User: What is the target, and where does the binder sit on it?

Advisor: The target is a flavodoxin family protein, possibly a single domain of it, from an uncultured Veillonella species. The site is a largely hydrophobic stretch of beta sheet, with an exposed strand edge and helices on either side.

User: Here is the target sequence: MSTIILYSSLTGNTKSVAEAMASVMPEGTPCVPVKEAPANLGDYDTVFLGFWVDRGTANKEATKLIETLTNKHIVFFATLGMYADSDHARESIEKASALLPNKESL

And here is the starting minibinder, 72 residues long: MKKLEDKDSAEITLKELIDLIMSGEISFNSVVIKGNRARLVRYKSESRERINKELEEDGFKLFKHPAYISVF

Here is the predicted structure of the unmutated complex.
């Protein structure tokens, strides 16, 4: 099962989370910024996508990628600056997930 | 593996967290990660400050933003 980790990070917090997760993945698991996503992204079974929350949803760079993701398994991880409340975090992630092309199976 | 039943937080290893994510069977409210340590955290307004103080006392230097994970 092939996995890639992508992140869109403003101040380094999301990048740090992505790198921590990559450190316990199989050797060779790619962990790269969204801007450096490989051409074969669609070939991966699982995509981890990290973003920061901007005004209650994924940041703009991440949103553009989310709208194109059709991989079999998609995992979001998000960082928030103003809200630690789990309900607000879930709502923000749910708004981001609504952008996925194939969310009917959620 | 520990359940985050009615507790405000529970500690697992980062490897355990990833295994749970890859199985696709668990969604989390929030997670604080430091090195090989992960803390599953249930943030609510009335407990946020207490939880953060406990994390700092347990050696977690809080990220500027806690991480929240969801599987689709």
């Amino acid at each position: 099962m092939s996995t890639i980790i992508l992140y869109s990070s403003l101040t380094g917090n999301t990048k740090s989370v992505a790198e921590a997760m990559a450190s316990v993945m199989p050797e060779g698991t790619p962990c790269v910024p969204v801007k450096e996503a490989p051409a074969n992204l669609g070939d991966y079974d699982t995509v981890f996508l990290g973003f920061w929350v901007d005004r209650g949803t994924a940041n703009k760079e991440a949103t553009k990628l989310i709208e194109t993701l059709t991989n079999k398994h998609i995992v979001f991880f998000a960082t928030l600056g103003m809200y630690a409340d789990s309900d607000h975090a879930r709502e923000s992630i749910e708004k981001a997930s609504a952008l996925l092309p194939n969310k009917e199976s959620l | 593996m520990k359940k985050l039943e009615d507790k405000d937080s529970a500690e697992i290893t980062l490897k355990e967290l990833i295994d749970l994510i890859m199985s696709g069977e668990i969604s989390f409210n929030s997670v604080v990660i430091k090195g090989n340590r992960a803390r599953l955290v249930r943030y609510k307004s009335e407990s946020r400050e207490r939880i953060n103080k406990e994390l700092e006392e347990d050696g977690f230097k809080l990220f500027k933003h806690p991480a929240y994970i969801s599987v689709f």

How do they fit together?

Advisor: All structures and binding outcomes here are computed, and none is measured. The binder's fourth strand pairs with the target's strand, making backbone hydrogen bonds to Ile74, Phe76 and Ala78. Its first helix rests on the target's Ala20, Met21, Val24, Met25 and Phe48.

User: Each round alters the binder and is compared with the best design so far. What happens in the first, with I33V and Y43D?

Advisor: Predicted affinity decreases. Binder Ile33 only grazes the target's Val17, Ala20 and Met21, while binder Tyr43 lies against target Asp85 and hydrogen bonds to Ser86. The variant has no reliable bound structure, so neither substitution can be singled out, and the starting design stays.

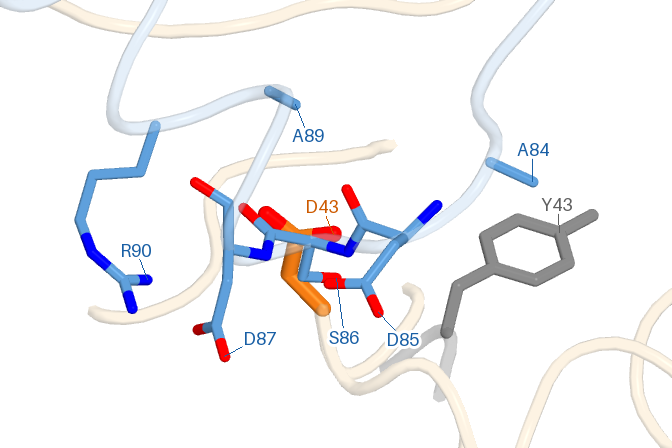
Y43D, overlaid on the earlier pose near target Asp85, Ser86 and Arg90, with the old side chain gray, the new one orange and target residues blue. Throughout, dashed lines are the polar contacts of just the one model drawn; only those that persist from model to model count as bonds in the text.

User: What about R42F, F63W, A67Q and Y68D together?

Advisor: They are predicted to be very damaging, and no convincing complex emerges. Binder Arg42 and Phe63 make little contact, but Ala67 touches target Val17, and Tyr68 packs against target Leu80 and Ala89. Putting polar or charged groups on those hydrophobic surfaces is a plausible cause.

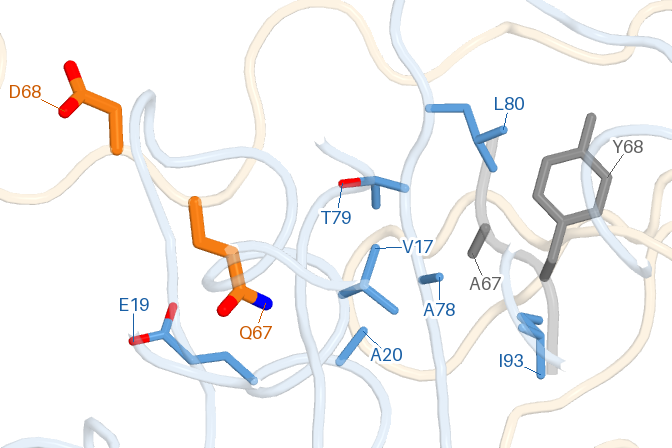
Y68D and A67Q, overlaid on the earlier pose near target Val17, Ala78 and Leu80.

User: How do I18V and S30L fare?

Advisor: This pair is predicted to be advantageous and is carried forward. Binder Val18 covers the target's Met21, Val24 and Met25 as isoleucine does, and Leu30 makes no lasting contact. Elsewhere, binder Ile33 settles on target Ala20, and Tyr43 trades its hydrogen bonds to target Ser86 for one to Asp87. The gain may come from this subtle repacking.

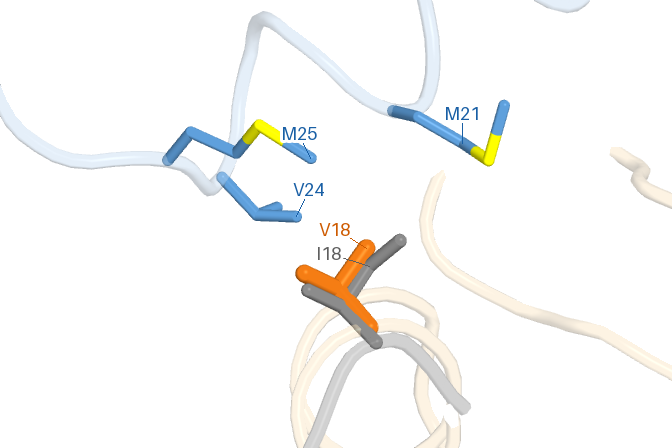
I18V beside target Met21, Val24 and Met25.

User: And Y43L with V71L?

Advisor: Predicted affinity decreases sharply, with no dependable pose. Leucine lacks the hydroxyl that binder Tyr43 can offer target Asp87. Binder Val71 rests on target Val75, where a longer side chain, less suited to a strand, might disturb the pairing.

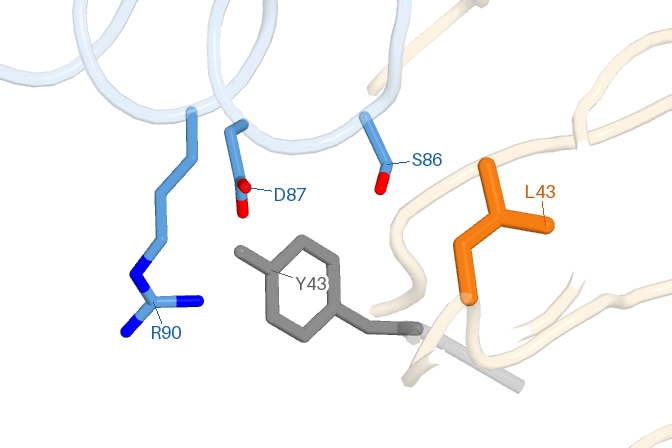
Y43L, overlaid on the earlier pose near target Ser86, Asp87 and Arg90.

User: What do V18S and V71F do?

Advisor: They are predicted to be severely damaging, and the binder's placement becomes uncertain. Serine offers little to the greasy patch of target Met21, Val24 and Met25, while phenylalanine could crowd target Val75. Either or both may be responsible.

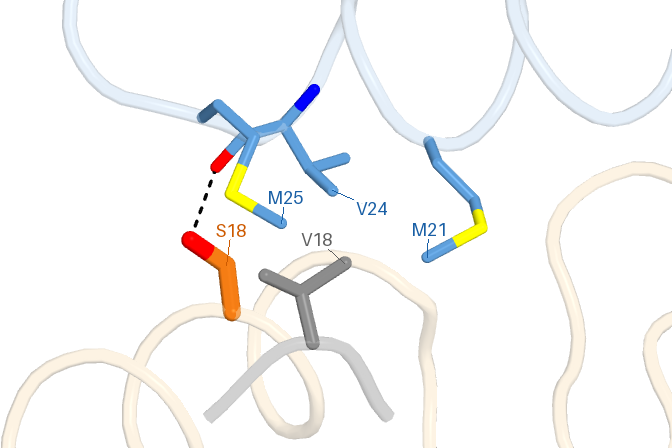
V18S beside target Met21, Val24 and Met25.

User: What is the effect of L14F and F28D?

Advisor: Predicted affinity decreases greatly. Binder Phe14 still meets the target's Ala20 and Val24. Binder Phe28, however, covers target Ala89, Arg90 and Ile93, and aspartate holds none of them, despite the arginine's opposite charge. Losing that hydrophobic cover probably contributes.

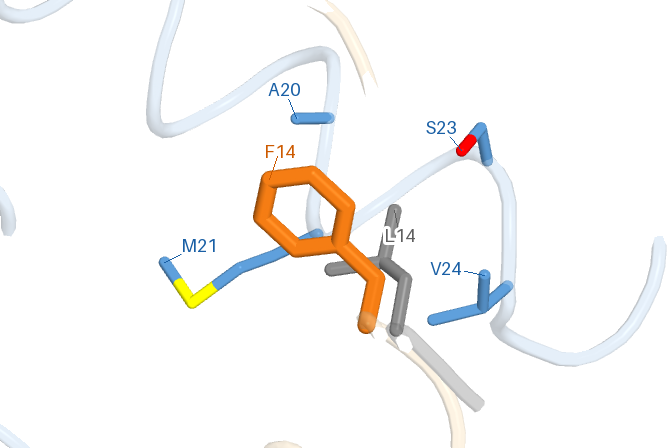
L14F beside target Ala20, Met21, Ser23 and Val24.

User: How about E46Y and F72M?

Advisor: These are predicted to be tolerated, with about the same affinity, and are not adopted. Binder Tyr46 keeps a backbone hydrogen bond to target Ser86. Binder Met72 preserves the strand pairing and still reaches target Ser97 and Leu100, though it exchanges Phe76 and Ile93 for Ile74. A long, flexible hydrophobic side chain seems able to replace the ring.

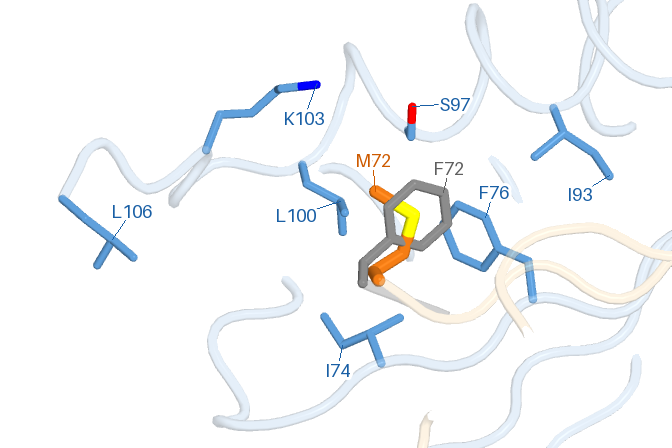
F72M among target Ile74, Phe76, Ile93, Ser97 and Leu100.

User: What comes of L14Y and I69T?

Advisor: The prediction is that they are highly damaging, with no trustworthy pose. Tyrosine brings bulk and a hydroxyl to the contact with target Ala20 and Val24. Binder Ile69 only brushes target Met21, Val75 and Phe77, but threonine would put a polar group in those oily surroundings.

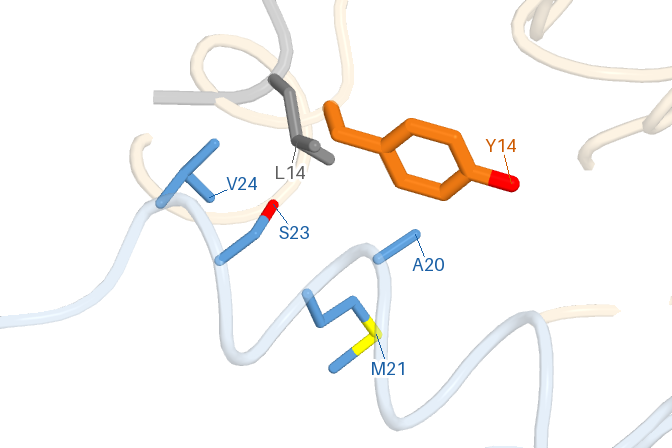
L14Y beside target Ala20, Met21, Ser23 and Val24.

User: And L14F paired with Y68M?

Advisor: A large decrease in affinity is predicted. Binder Met68 keeps the backbone bond to target Ala78 but leaves Leu80 and Ser86, touching Ala89 and Ile93. Binder Phe14 retains its contacts, yet in both rounds with L14F, binder Met22 leaves target Thr46 and binder Ile33 leaves target Ala20. The ring may be nudging the binder out of place.

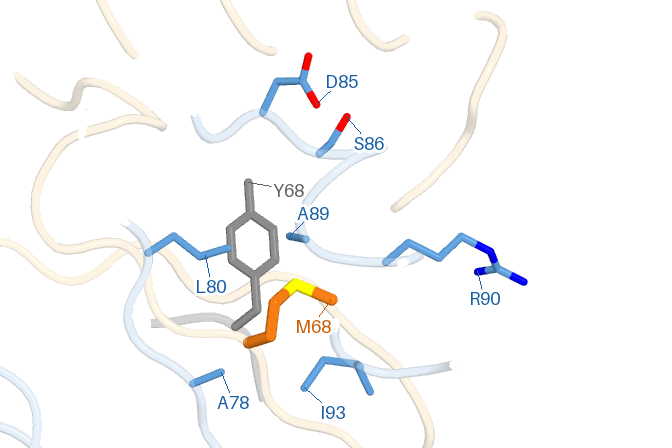
Y68M near target Ala78, Leu80, Ala89 and Ile93.

User: What happens with M22L, N52A, H65N and P66A?

Advisor: Predicted affinity increases, and all four join the best design so far. Binder Leu22 keeps target Phe48 but not Thr46, Ala52 makes no steady contact, and Asn65 lacks the histidine's hydrogen bond to target Asn13. Binder Ala67 now packs on target Phe77, and binder Phe63 on target Met82. Removing Pro66 may let the strand seat better, though no substitution is tested alone.

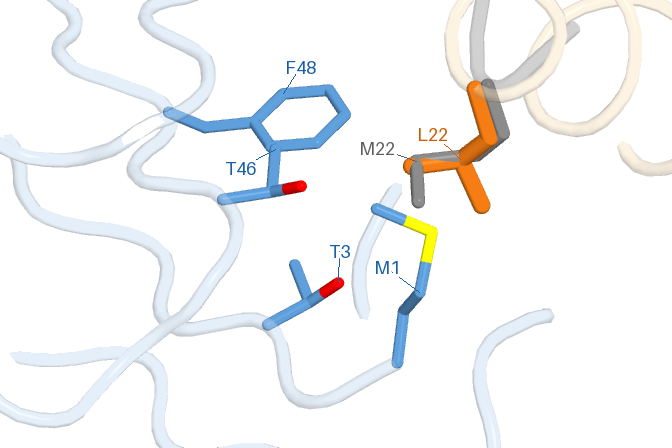
M22L near target Thr3, Thr46 and Phe48.

User: How do R48Y and F72D turn out?

Advisor: They are predicted to be very damaging, leaving no credible complex. Tyrosine cannot reproduce binder Arg48's salt bridge with target Asp85. Aspartate at binder position 72 puts a charge where the ring meets target Phe76, Ile93 and Leu100, and shedding its water there is probably costly.

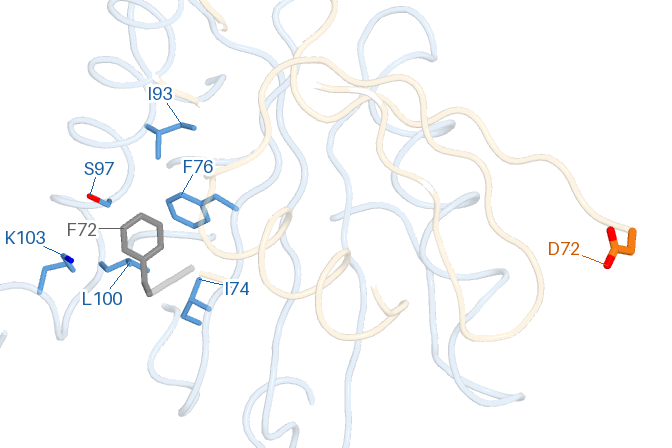
F72D, overlaid on the earlier pose near target Phe76, Ile93 and Leu100.

User: What about K15F and Y68W?

Advisor: Predicted affinity decreases steeply. Binder Phe15 touches target Val24, as the lysine does. Binder Trp68 keeps its backbone bond to target Ala78 but gives up Leu80 for Arg90 and Ile93. Methionine also loses Leu80, which suggests that tyrosine's shape matters more than sheer hydrophobic size.

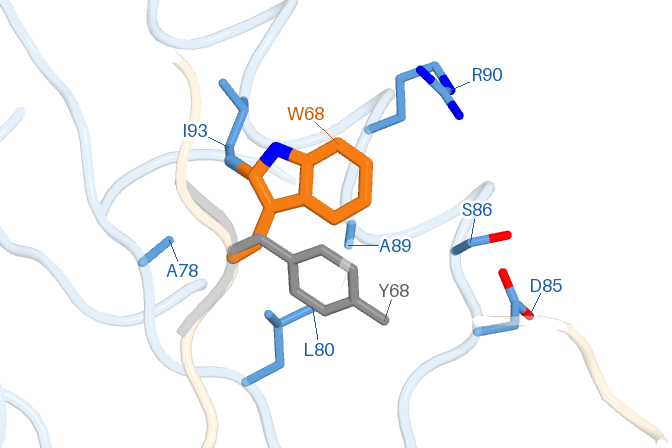
Y68W near target Leu80, Ala89, Arg90 and Ile93.

User: And A67W with I69V?

Advisor: This combination is predicted to be strongly damaging. Binder Ala67 and Ile69 both pack on target Phe77, but neither replacement keeps a steady contact, and the binder adopts a different pose. Tryptophan may simply be too large for the space that alanine occupies.

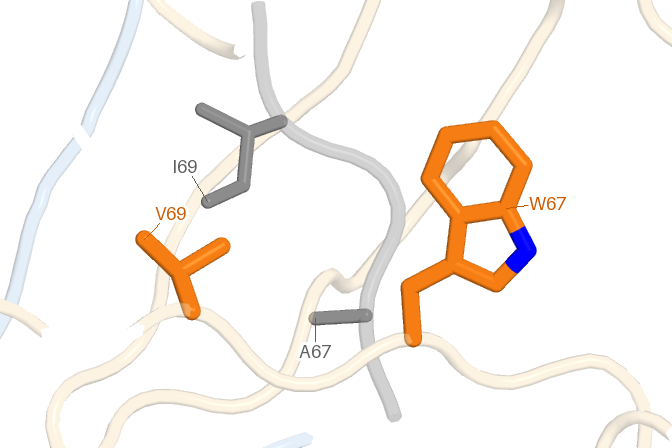
I69V and A67W, with the old binder overlaid on the new pose and no target residue close enough to draw.

User: What do Y43D and F63G give?

Advisor: They are predicted to be advantageous, and both are kept. Binder Asp43 forms a salt bridge with target Arg90, where tyrosine only packs on Ser86. Gly63 gives up contact with target Met82 and a backbone bond to Asn13, but may free the binder's loop, and binder Ala52 now meets target Tyr83. Since Y43D lowers predicted affinity alongside I33V in the first round, its value may depend on the surrounding sequence.

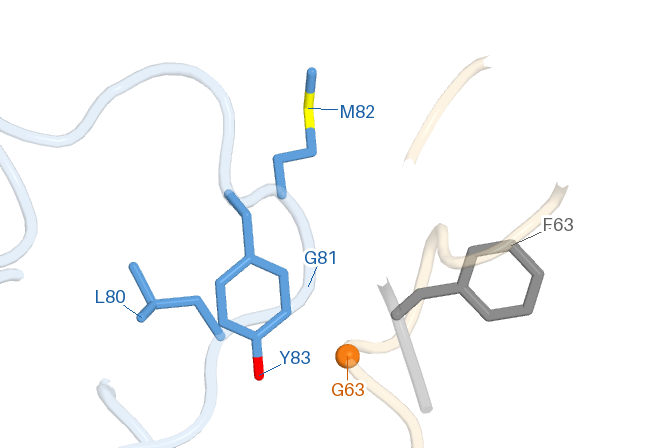
F63G near target Leu80, Gly81, Met82 and Tyr83.

User: How do T13S and L62P do?

Advisor: Affinity is predicted to decrease. Binder position 13 has no steady target contact either way. Binder Pro62 gains packing on target Tyr83, while binder Ala52 loses target Ala84. These contacts do not clearly explain the result.

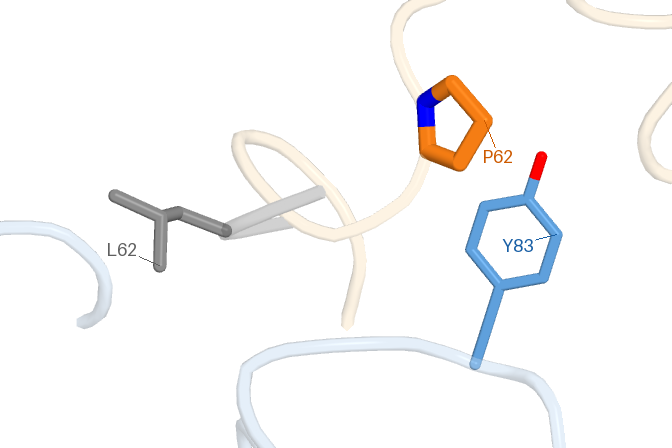
L62P beside target Tyr83, with the old binder overlaid on the new pose.

User: What about V18I and F72Q?

Advisor: The pair is predicted to be damaging. Binder Ile18 touches the same target residues as valine. Binder Gln72 hydrogen bonds to target Ser97 and Lys103 but loses Ile93. The new bonds may not repay the loss of an aromatic ring in a hydrophobic pocket, although reversing I18V could also contribute.

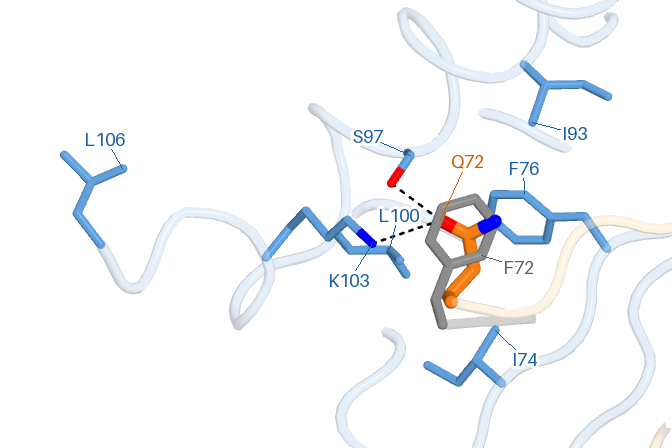
F72Q among target Phe76, Ile93, Ser97, Leu100 and Lys103.

User: And F60L with Y68D?

Advisor: Predicted affinity decreases markedly, and no reliable pose remains. Binder Phe60 only skims target Tyr83. Binder Tyr68 packs on target Leu80, Tyr83, Ser86 and Ala89 and hydrogen bonds to the Tyr83 backbone. A short, charged aspartate is unlikely to fill that role, making it the likelier cause.

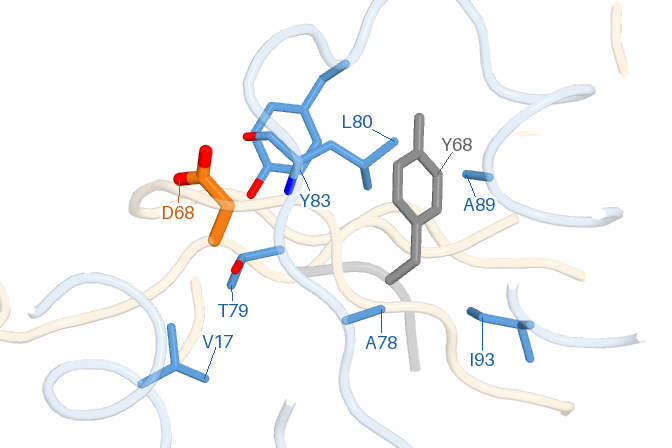
Y68D, overlaid on the earlier pose near target Ala78, Leu80, Tyr83 and Ala89.

User: What happens with L14E and F72A?

Advisor: They are predicted to be severely damaging. Binder Glu14 adds a hydrogen bond to target Ser23 but places a charge by Ala20 and Val24. Binder Ala72 keeps the strand pairing yet cannot reach target Ile93, Ser97 or Leu100. Backbone pairing apparently does not make up for poorer hydrophobic packing.

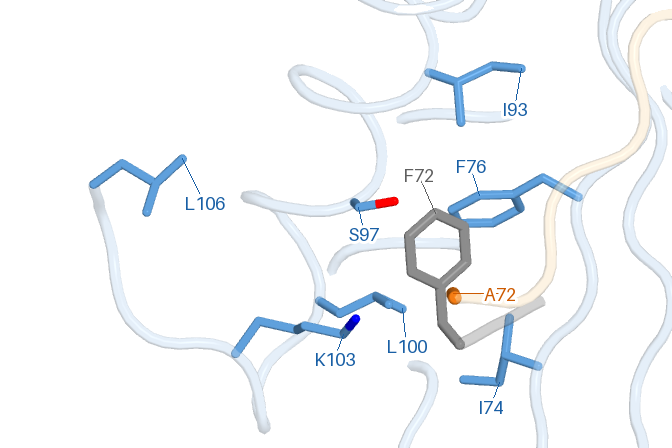
F72A among target Ile74, Phe76, Ile93 and Leu100.

User: Which design is best overall?

Advisor: It carries I18V, M22L, S30L, Y43D, N52A, F63G, H65N and P66A. Its predicted affinity is far higher than at the start, and its interface is modelled with confidence.

Its sequence is: MKKLEDKDSAEITLKELVDLILSGEISFNLVVIKGNRARLVRDKSESRERIAKELEEDGFKLGKNAAYISVF

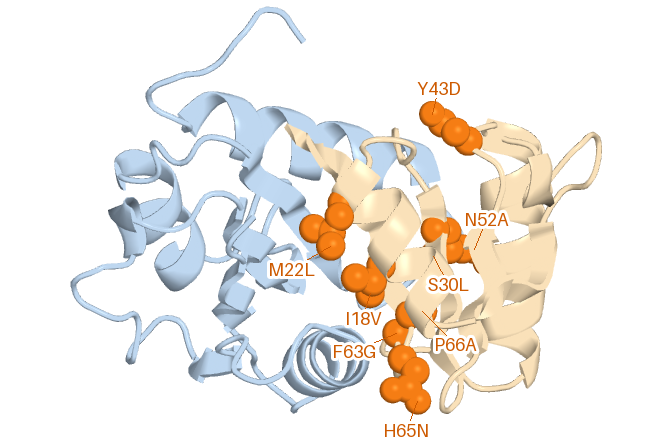
The whole final complex, with the target pale blue, the binder pale orange and side chains that differ from the start as orange spheres.

User: What does this target want from a binder?

Advisor: The predictions favor a strand that extends the target's sheet, with binder positions 68, 70 and 72 bonding to the backbones of target Ala78, Phe76 and Ile74. Along that strand they favor a small residue at 67, isoleucine at 69, valine at 71 and tyrosine at 68, which combines packing with a hydrogen bond. Position 72 suits a large hydrophobic side chain, phenylalanine or possibly methionine, reaching toward target Leu100.

On the binder's first helix, they favor the aliphatic Leu14, Val18, Ile21 and Leu22 over the target's Ala20, Met21, Val24, Met25 and Phe48. Binder Phe28 covers target Ala89 and Ile93, and in the final setting binder Asp43 can pair with target Arg90.

They disfavor polar or charged side chains at binder positions 14, 18, 28, 68 and 72, extra bulk at 14, 67, 68 and 71, and shrinking 72 to alanine. Because every round combines substitutions, these preferences are inferences, firmest where several rounds agree.